# Binder side chains at a two-helix interface on a rhodanese domain-containing protein

## The two chains and the site

The target is a rhodanese domain-containing protein from Candidatus Thorarchaeota, possibly shown as a single domain.

Target sequence: MVDGSNLAYHLAPSGIPRVRNLIVGYQSLTKAGYRVITVISAALSHNIDQPDVLQGLIDRGQVIKAESGTNDDLTIIRIAQRDNADIVSNDRFLEWRDRYPWLESRLKRYRMTPSGLILSRSLGVQQKR

The binder is a 63-residue minibinder.

Starting binder sequence: NPVFTPTENFMFDVAFAYVRRRGITDPAELRRIVRRYYIAFPGTDDDRRIDQLHRRLIAALRQ

Backbone model:
């Protein structure tokens, strides 16, 4: 499972979140054999560089938009817990670690490279779903 | 038949879902949407490829 708002803002020029980051992440992880679900904040729909392309990803069921007024981190944590899934994000979720100690083993950080997204912490990452 | 890359096939599938959900049938509007999706990724404005993808989209919507 991907923290889509974190990924969309990663190294974004002028701080404008990029739908391209979501597409690259999805393609890279799918090629590596993962089943991918991406979760975004409701605010991302208003801030992203190409909102109509983002809506296409939502319509296809590859992106889930968190409800307005909900905590995005908590939504990500709850979905990952329900589905027994790893979380792909460069956010450390430090405020949630005491309540959800399983985060430490399921949180996977990433790098964006010219060849796509690569996971930086690989324990458990190579398994297919 | 042209051979499309995995990226082009993915972006085509996303664009198809978008237009089908909205019932968009106008050929000029369909071409504009395909262009926007292609420019979003892989990120080039290639009229030949966009025209090929547009024709594929029209054929797919006839089903």
């Amino acid at each position: 499972m991907v923290d889509g708002s974190n990924l969309a803002y990663h190294l974004a020029p002028s701080g404008i979140p990029r739908v391209r980051n979501l597409i690259v992440g999805y393609q890279s992880l799918t090629k590596a054999g993962y089943r991918v679900i991406t979760v975004i904040s409701a605010a991302l729909s208003h801030n992203i560089d190409q909102p109509d392309v983002l809506q296409g990803l939502i319509d296809r069921g590859q992106v889930i938009k968190a409800e307005s007024g909900t905590n995005d981190d908590l939504t990500i944590i709850r979905i990952a817990q329900r589905d027994n899934a790893d979380i792909v994000s460069n956010d450390r979720f430090l405020e949630w670690r005491d309540r959800y100690p399983w985060l430490e083993s399921r949180l996977k950080r990433y790098r964006m490279t010219p060849s796509g997204l690569i996971l930086s912490r690989s324990l458990g990452v190579q398994q297919k779903r | 038949n042209p051979v499309f890359t995995p990226t082009e096939n993915f972006m085509f599938d996303v664009a198809f879902a978008y237009v089908r959900r909205r019932g968009i049938t106008d050929p000029a509007e369909l071409r504009r949407i395909v262009r926007r999706y292609y420019i979003a990724f892989p990120g080039t404005d290639d009229d030949r490829r966009i025209d090929q993808l547009h024709r594929r989209l029209i054929a797919a919507l006839r089903q």

Structures and outcomes alike are computed; no laboratory affinity measurement supports them.

The target's site combines greasy side chains (V19, I23, Y26, V53, L57) with charged ones: R20 and R60 are basic, D52 and D59 acidic. Q27, Q50, Q55 and Q62 add polar surface. Two binder helices cover it. On helix 1, F10 packs against I23, Y26, Q27, L57 and Q62 of the target, D13 pairs with R60, and R21 and R22 pair with D59. On helix 2, R36 pairs with target D52, while Y37, A40 and F41 lie over D52, V53, R20, I23 and V24. Each candidate below is compared with the parent, the best design so far.

## Helix 2 beside D52 and V53

The first candidate carries Y37→F. In the parent, the Y37 side chain hydrogen-bonds to the backbone of target D52 and packs on D52 and V53. Against the target, the Y37→F form is predicted to perform far better than the parent, and it becomes the new parent. F37 keeps the packing but gives up the hydrogen bond; binder A17 also gains packing on target D59. A plausible reason is that a purely nonpolar ring suits the contact with V53 better than one bearing a hydroxyl.

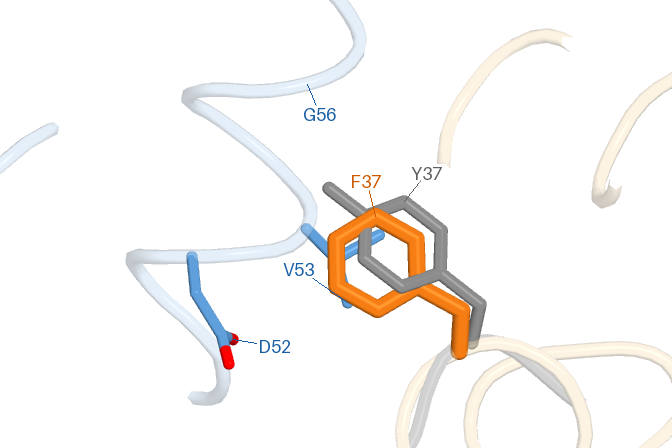
Close-up of Y37→F near target D52, V53 and G56, with the old side chain gray, the new one orange and the target's residues blue. Dashes in these pictures mark polar contacts in a single prediction; only those that persist from model to model count as bonds in the text.

The next mutation is I39→Q, also on helix 2, at a position with no steady target contact. With I39→Q applied, binding to the target is presumably enhanced, and the mutation is carried forward. Q39 makes no steady contact either. Elsewhere, binder T7 gains a hydrogen bond to target Q27 and P42 packs on I23, while M11 loses I23 and F41 loses R20 and V24. Glutamine may simply suit an exposed position better than isoleucine, but the contacts do not settle it.

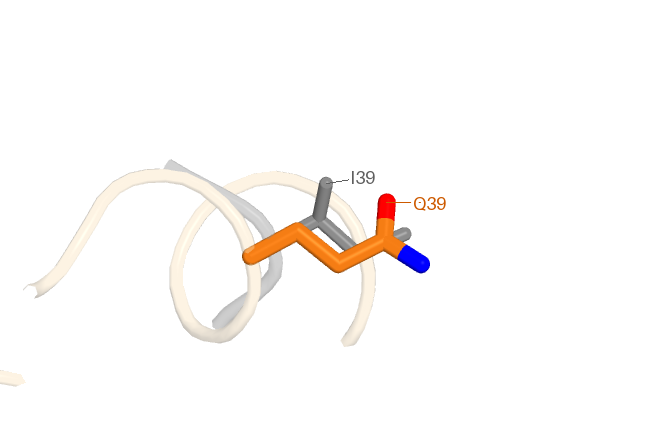
Close-up of I39→Q, where no target residue is close enough to be drawn.

A triple candidate combines R21→V, F37→K and Q39→Y. R21 packs on and pairs with target D59, F37 packs on D52 and V53, and Q39 has no steady contact. Once these mutations are made, the binder is predicted to grip the target far more loosely than the parent does, so the parent stays. The model gives no reliable placement for the complex, and new contacts cannot be read from it. Losing a positive charge facing D59 and a nonpolar ring facing V53 could both contribute; the three effects cannot be separated.

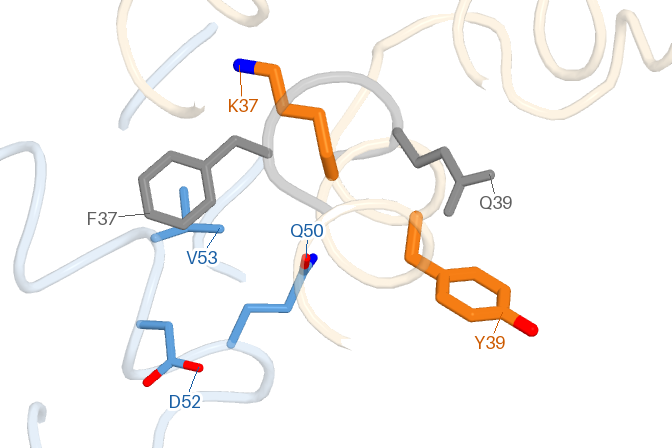
Close-up of F37→K and Q39→Y near target Q50, D52 and V53.

## Helix 1 and the loop beyond helix 2

R22→Y changes a helix 1 residue whose side chain forms a salt bridge with target D59. In comparison to the parent, the binder carrying R22→Y shows a large predicted loss of affinity for the target, and it is set aside. Y22 packs on target Q55 instead. Binder M11, R36 and F41 gain contacts with I23, Q50 and V24, while T7, F10 and P42 lose theirs with Q27, L57 and I23. The likely cause is that a neutral ring cannot replace arginine's charge opposite an aspartate.

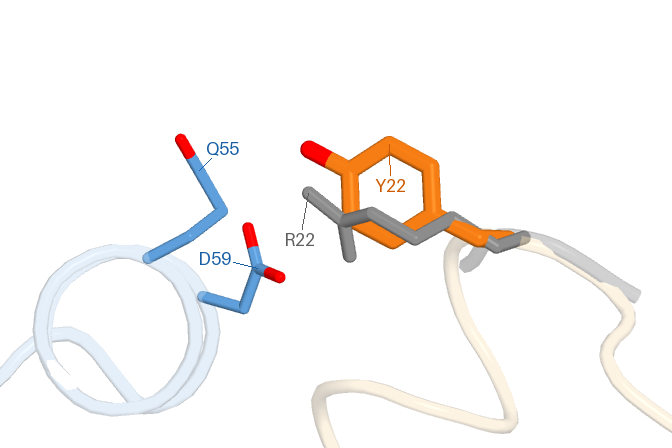
Close-up of R22→Y near target Q55 and D59.

D45→E lengthens an acidic side chain in a binder loop, where D45 has no steady target contact. For binding to the target, D45→E is predicted to be strongly detrimental, and the parent is kept. E45 touches nothing steadily either. M11 gains packing on target I23 and V14 on R60, while T7 loses its hydrogen bond to Q27, A40 its packing on V53 and P42 its packing on I23. These shifts do not explain so large a drop from a change that preserves charge.

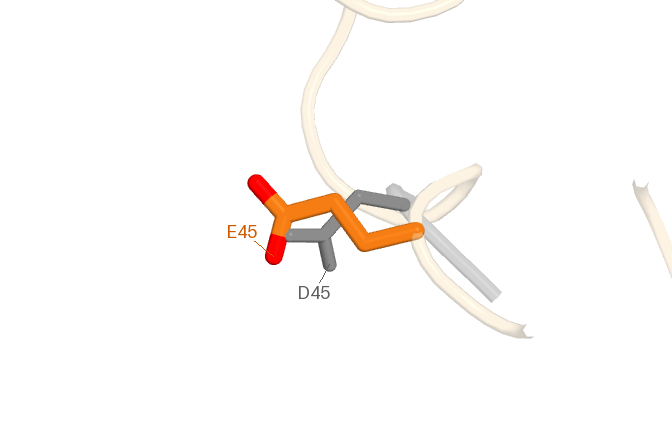
Close-up of D45→E, with the old binder laid onto the new pose and no target residue close enough to be drawn.

T7→D falls at the start of helix 1, where T7 hydrogen-bonds to target Q27. Against the target, the T7→D form is expected to perform worse than the parent, which remains in place. D7 only grazes Q27, and P42 no longer packs on target I23. The added negative charge finds no basic partner here, which may be part of the cost.

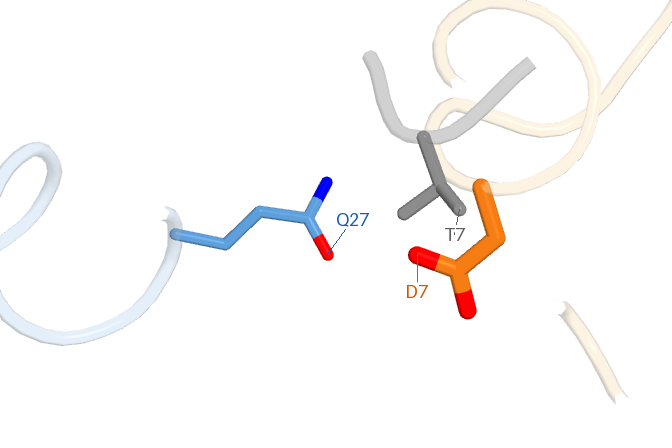
Close-up of T7→D near target Q27.

## Helix 2 at positions 39 and 40

A40→S alters a small residue that packs on target V53. With A40→S applied, binding to the target is presumably much reduced, and the mutation is not kept. S40 packs on Q50 rather than V53. V14 gains packing on target R60, but T7 loses its hydrogen bond to Q27, D13 its packing on R60 and P42 its packing on I23. A polar hydroxyl is probably a poorer match than a methyl group for the nonpolar V53.

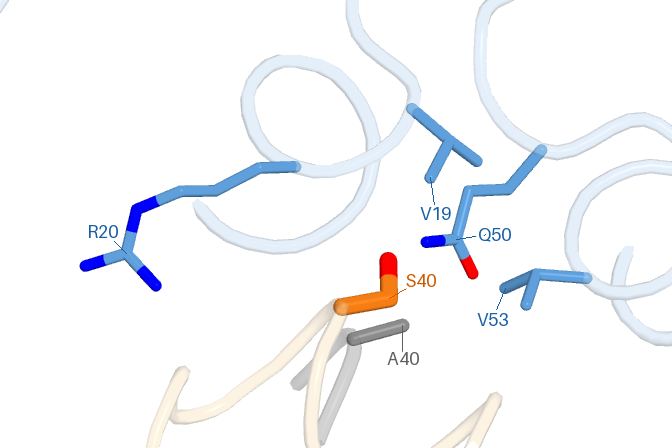
Close-up of A40→S near target V19, R20, Q50 and V53.

Q39→S shortens the polar side chain at position 39, which still lacks a steady contact. Once Q39→S is made, the binder is predicted to grip the target far more loosely than the parent does, and the parent is retained. S39 comes only marginally near target Q50. M11, V14 and the backbone of R36 gain contacts with I23, R60 and Q50; A17, A40 and P42 lose theirs with D59, V53 and I23. This mixed exchange leaves the size of the loss unexplained.

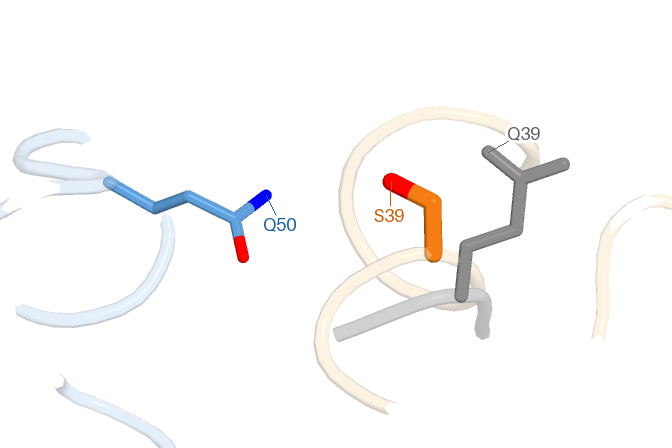
Close-up of Q39→S near target Q50.

## Both helices between R20 and R60

The next candidate joins F12→V, D13→E and P42→Q. F12 has no steady target contact, D13 packs on and pairs with R60, and P42 packs on I23 and V24. In comparison to the parent, the binder carrying these mutations shows a predicted gain in affinity for the target, and all three are carried forward. V12 remains without steady contact, E13 keeps the salt bridge to R60, and Q42 merely skirts R20. T7 now packs on target Q27, and backbone hydrogen bonds appear from R36 to Q50 and from A40 to R20. Those added contacts may help, but no single mutation can claim the gain.

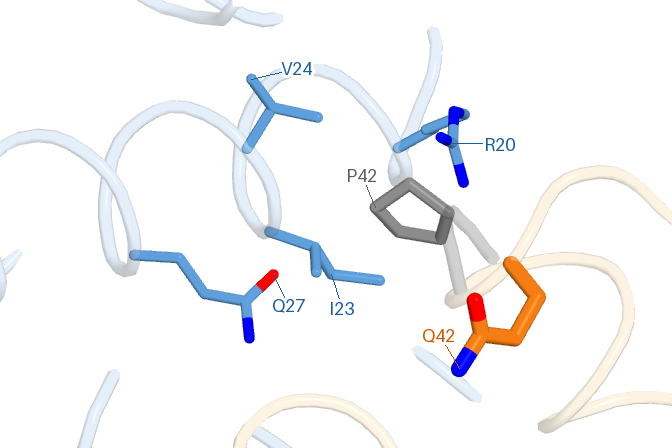
Close-up of P42→Q near target R20, I23, V24 and Q27.

F10→W, E13→R and F41→Y come together next. F10 packs on target Y26, Q27 and Q62; E13 packs on and pairs with R60; F41 packs on I23 and makes a backbone hydrogen bond to R20. For binding to the target, this combination is predicted to be strongly detrimental, so the parent stands. W10 shifts to Q27 and T30, R13 sits near the like-charged R60, and Y41 keeps both of its contacts. V14 gains packing on R60 and R36 on D52, while T7 loses packing on Q27. Repulsion between R13 and R60 is a likely contributor, though the other mutations may also matter.

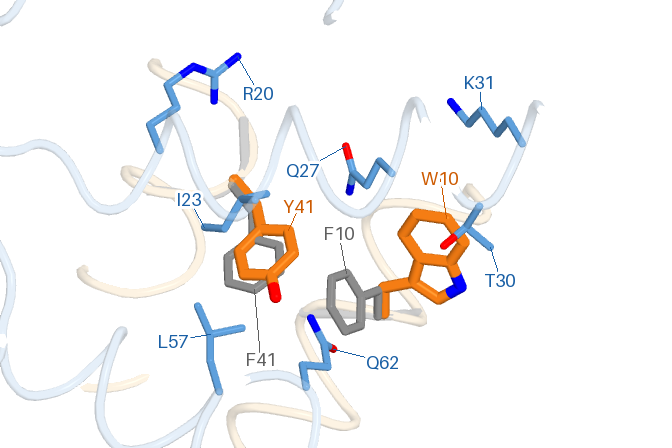
Close-up of F10→W and F41→Y near target R20, I23, Q27, T30, K31, L57 and Q62.

Q42→L replaces a polar helix 2 residue that lightly touches target R20. Against the target, the Q42→L form is predicted to perform on a par with the parent, which is kept. L42 has the same slight contact, and F41 gains packing on V53. With so little contact at position 42, a change of polarity probably has little to act on.

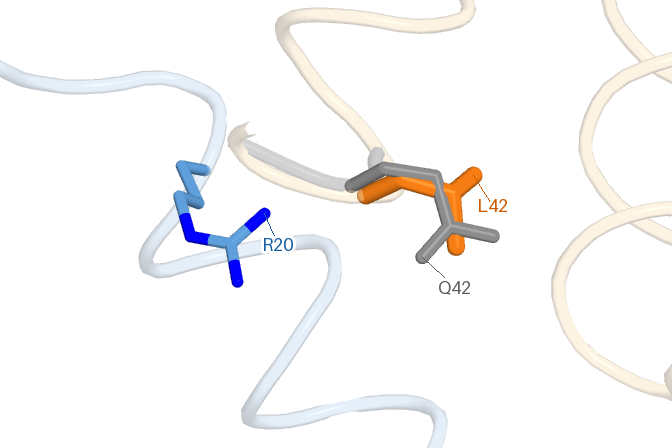
Close-up of Q42→L near target R20.

E13→Y, R22→N and Q42→N form another triple. E13 packs on and pairs with target R60, R22 pairs with D59, and Q42 lightly touches R20. With these mutations applied, binding to the target is presumably much reduced, and the parent is unchanged. Y13 still packs on R60 but without a salt bridge, N22 only brushes D59, and N42 touches R20 as lightly as before. V14 gains packing on R60. Losing two charge pairs is the likeliest reason, although their shares remain unknown.

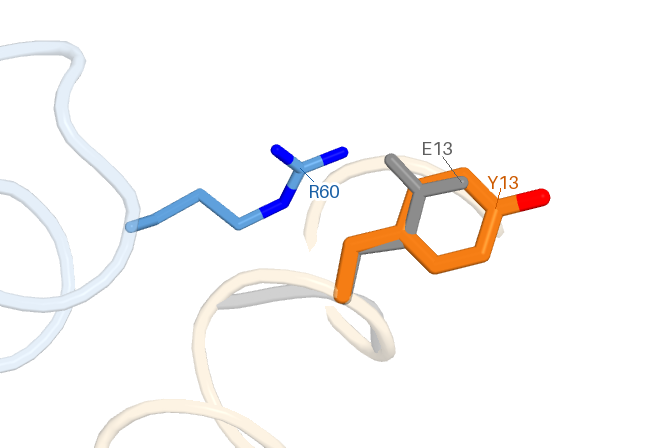
Close-up of E13→Y near target R60.

## A40 and its surroundings

A40→D puts an acid where A40 packs on target V53 and makes a backbone hydrogen bond to R20. Once A40→D is made, the binder is predicted to grip the target far more loosely than the parent does, and the mutation is dropped. D40 packs on V19, Q50 and V53 and keeps the backbone bond, but lies near the like-charged D49 of the target. F10 gains packing on I23 and R36 on D52, while R36 loses its backbone bond to Q50. Repulsion from D49, and a charge set against nonpolar V53, probably outweigh the extra packing.

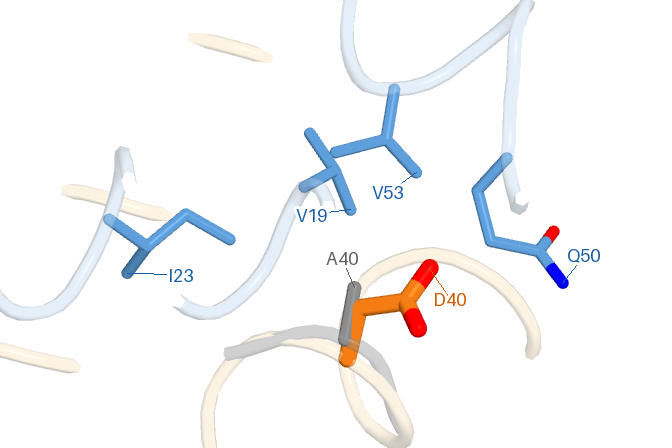
Close-up of A40→D near target V19, I23, Q50 and V53.

## Helix 1 facing D59 and R60

E13→D shortens the acid that packs on and pairs with target R60. In comparison to the parent, the binder carrying E13→D shows no predicted change in affinity for the target, and the parent keeps E13. D13 retains both the packing and the salt bridge, so either acid seems able to answer R60's charge.

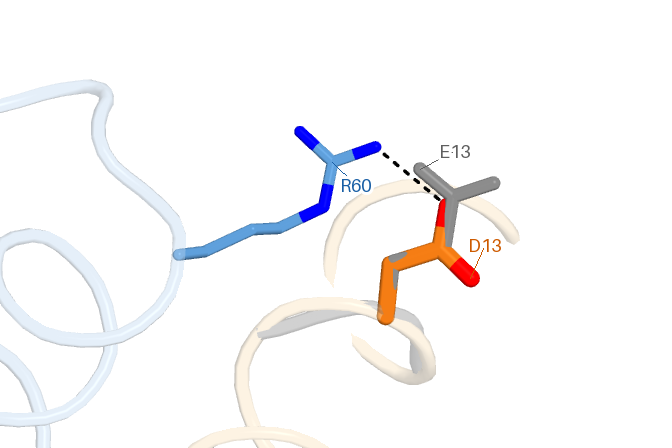
Close-up of E13→D near target R60.

E13→D returns alongside A17→L and R21→H. E13 touches R60 as before, A17 packs on D59 and R60, and R21 pairs with D59. For binding to the target, this combination is predicted to be detrimental, and the parent holds. D13 keeps its salt bridge and L17 packs on the same two residues, but H21 only skims D59. V14 gains packing on R60 and R36 on D52. Since E13→D alone is predicted to be neutral, the loss probably involves A17→L, R21→H or both; the weakened charge pairing at D59 is one candidate cause.

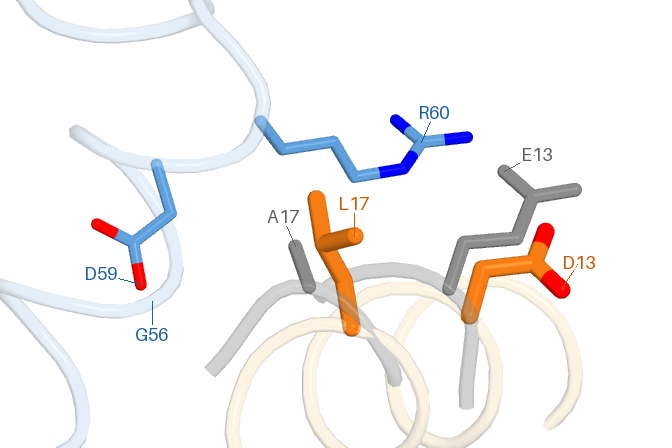
Close-up of A17→L and E13→D near target G56, D59 and R60.

## Positions 39, 10 and 37

Q39→E adds a negative charge at position 39, where Q39 now just touches target R20. Against the target, the Q39→E form is predicted to perform on a par with the parent, which is retained. E39 has the same faint contact, too slight for the new charge to count for much, it seems.

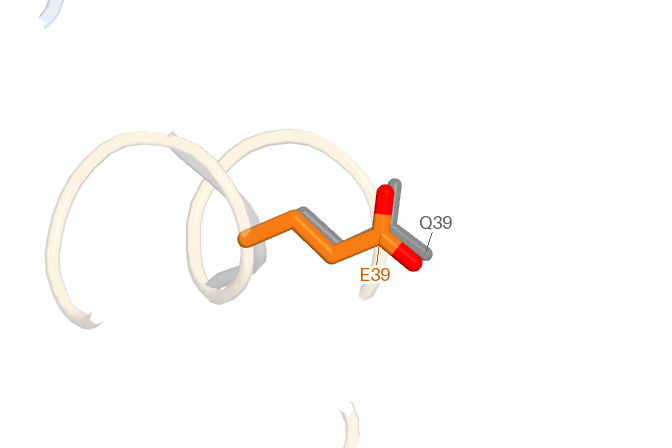
Close-up of Q39→E, where no target residue is close enough to be drawn.

F10→I trades an aromatic ring for a smaller aliphatic side chain; F10 packs on target Y26, Q27 and Q62. With F10→I applied, binding to the target is presumably maintained, and the parent remains. I10 reaches Y26, Q27, R60 and Q62 only weakly. V14 gains packing on R60, while T7 loses its hydrogen bond to Q27 and R36 its backbone bond to Q50. Preserved nonpolar character may be enough here, though the thinner contacts would suggest some loss.

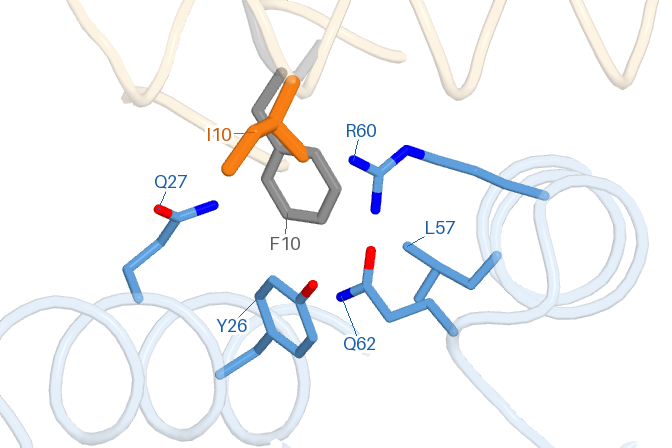
Close-up of F10→I near target Y26, Q27, L57, R60 and Q62.

Another triple carries E13→Q, R21→Q and F37→L. E13 packs on and pairs with target R60, R21 pairs with D59, and F37 packs on D52 and V53. Once these mutations are made, the binder is predicted to grip the target far more loosely than the parent does, and it is rejected. The complex has no dependable modelled placement, so its contacts remain unknown. Both glutamines remove charges that had partners, a likely contributor, but the part played by F37→L cannot be isolated.

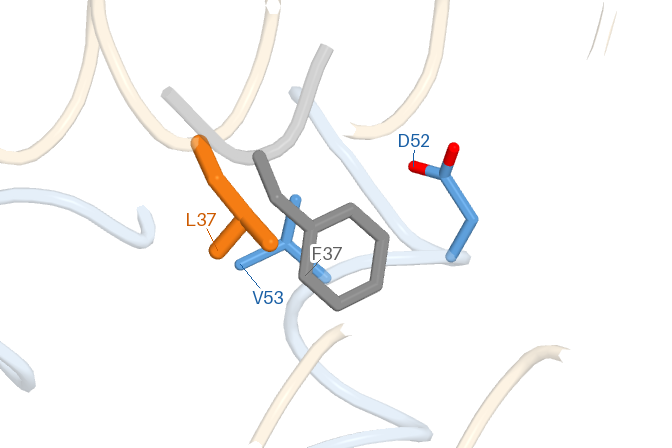
Close-up of F37→L near target D52 and V53.

## The final design and what this target wants

The overall best is the candidate that added F12→V, D13→E and P42→Q to Y37→F and I39→Q. It is predicted to bind far better than the starting design.

Final binder sequence: NPVFTPTENFMVEVAFAYVRRRGITDPAELRRIVRRFYQAFQGTDDDRRIDQLHRRLIAALRQ

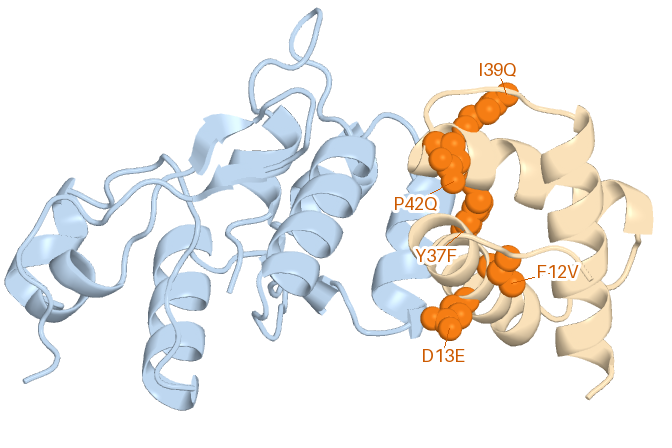
The whole final complex, with the target pale blue, the binder pale orange and the side chains that differ from the start shown as orange spheres.

The predictions favor matching charge on helix 1. Position 13 wants an acid facing target R60: aspartate and glutamate score alike, while arginine, tyrosine and glutamine appear only in losing combinations. Position 22 wants arginine facing D59, since tyrosine alone is costly. Arginine at 21 looks useful for the same reason, but its replacements were never tested alone.

On helix 2, position 37 favors phenylalanine over tyrosine beside V53; lysine and leucine there fall only in company. Position 40 should stay small and nonpolar, because serine and aspartate are each strongly unfavorable. Position 10 accepts phenylalanine or isoleucine, with tryptophan unresolved. T7 is better left than made acidic.

Outside the main contacts, position 39 favors glutamine or glutamate over isoleucine or serine, and position 42 tolerates glutamine or leucine. D45 is best left alone, even though its contacts do not say why. Above all, the predictions advise against removing charges that pair with R60 or D59, placing like charges near R60 or D49, and putting polar groups at position 40 against V53.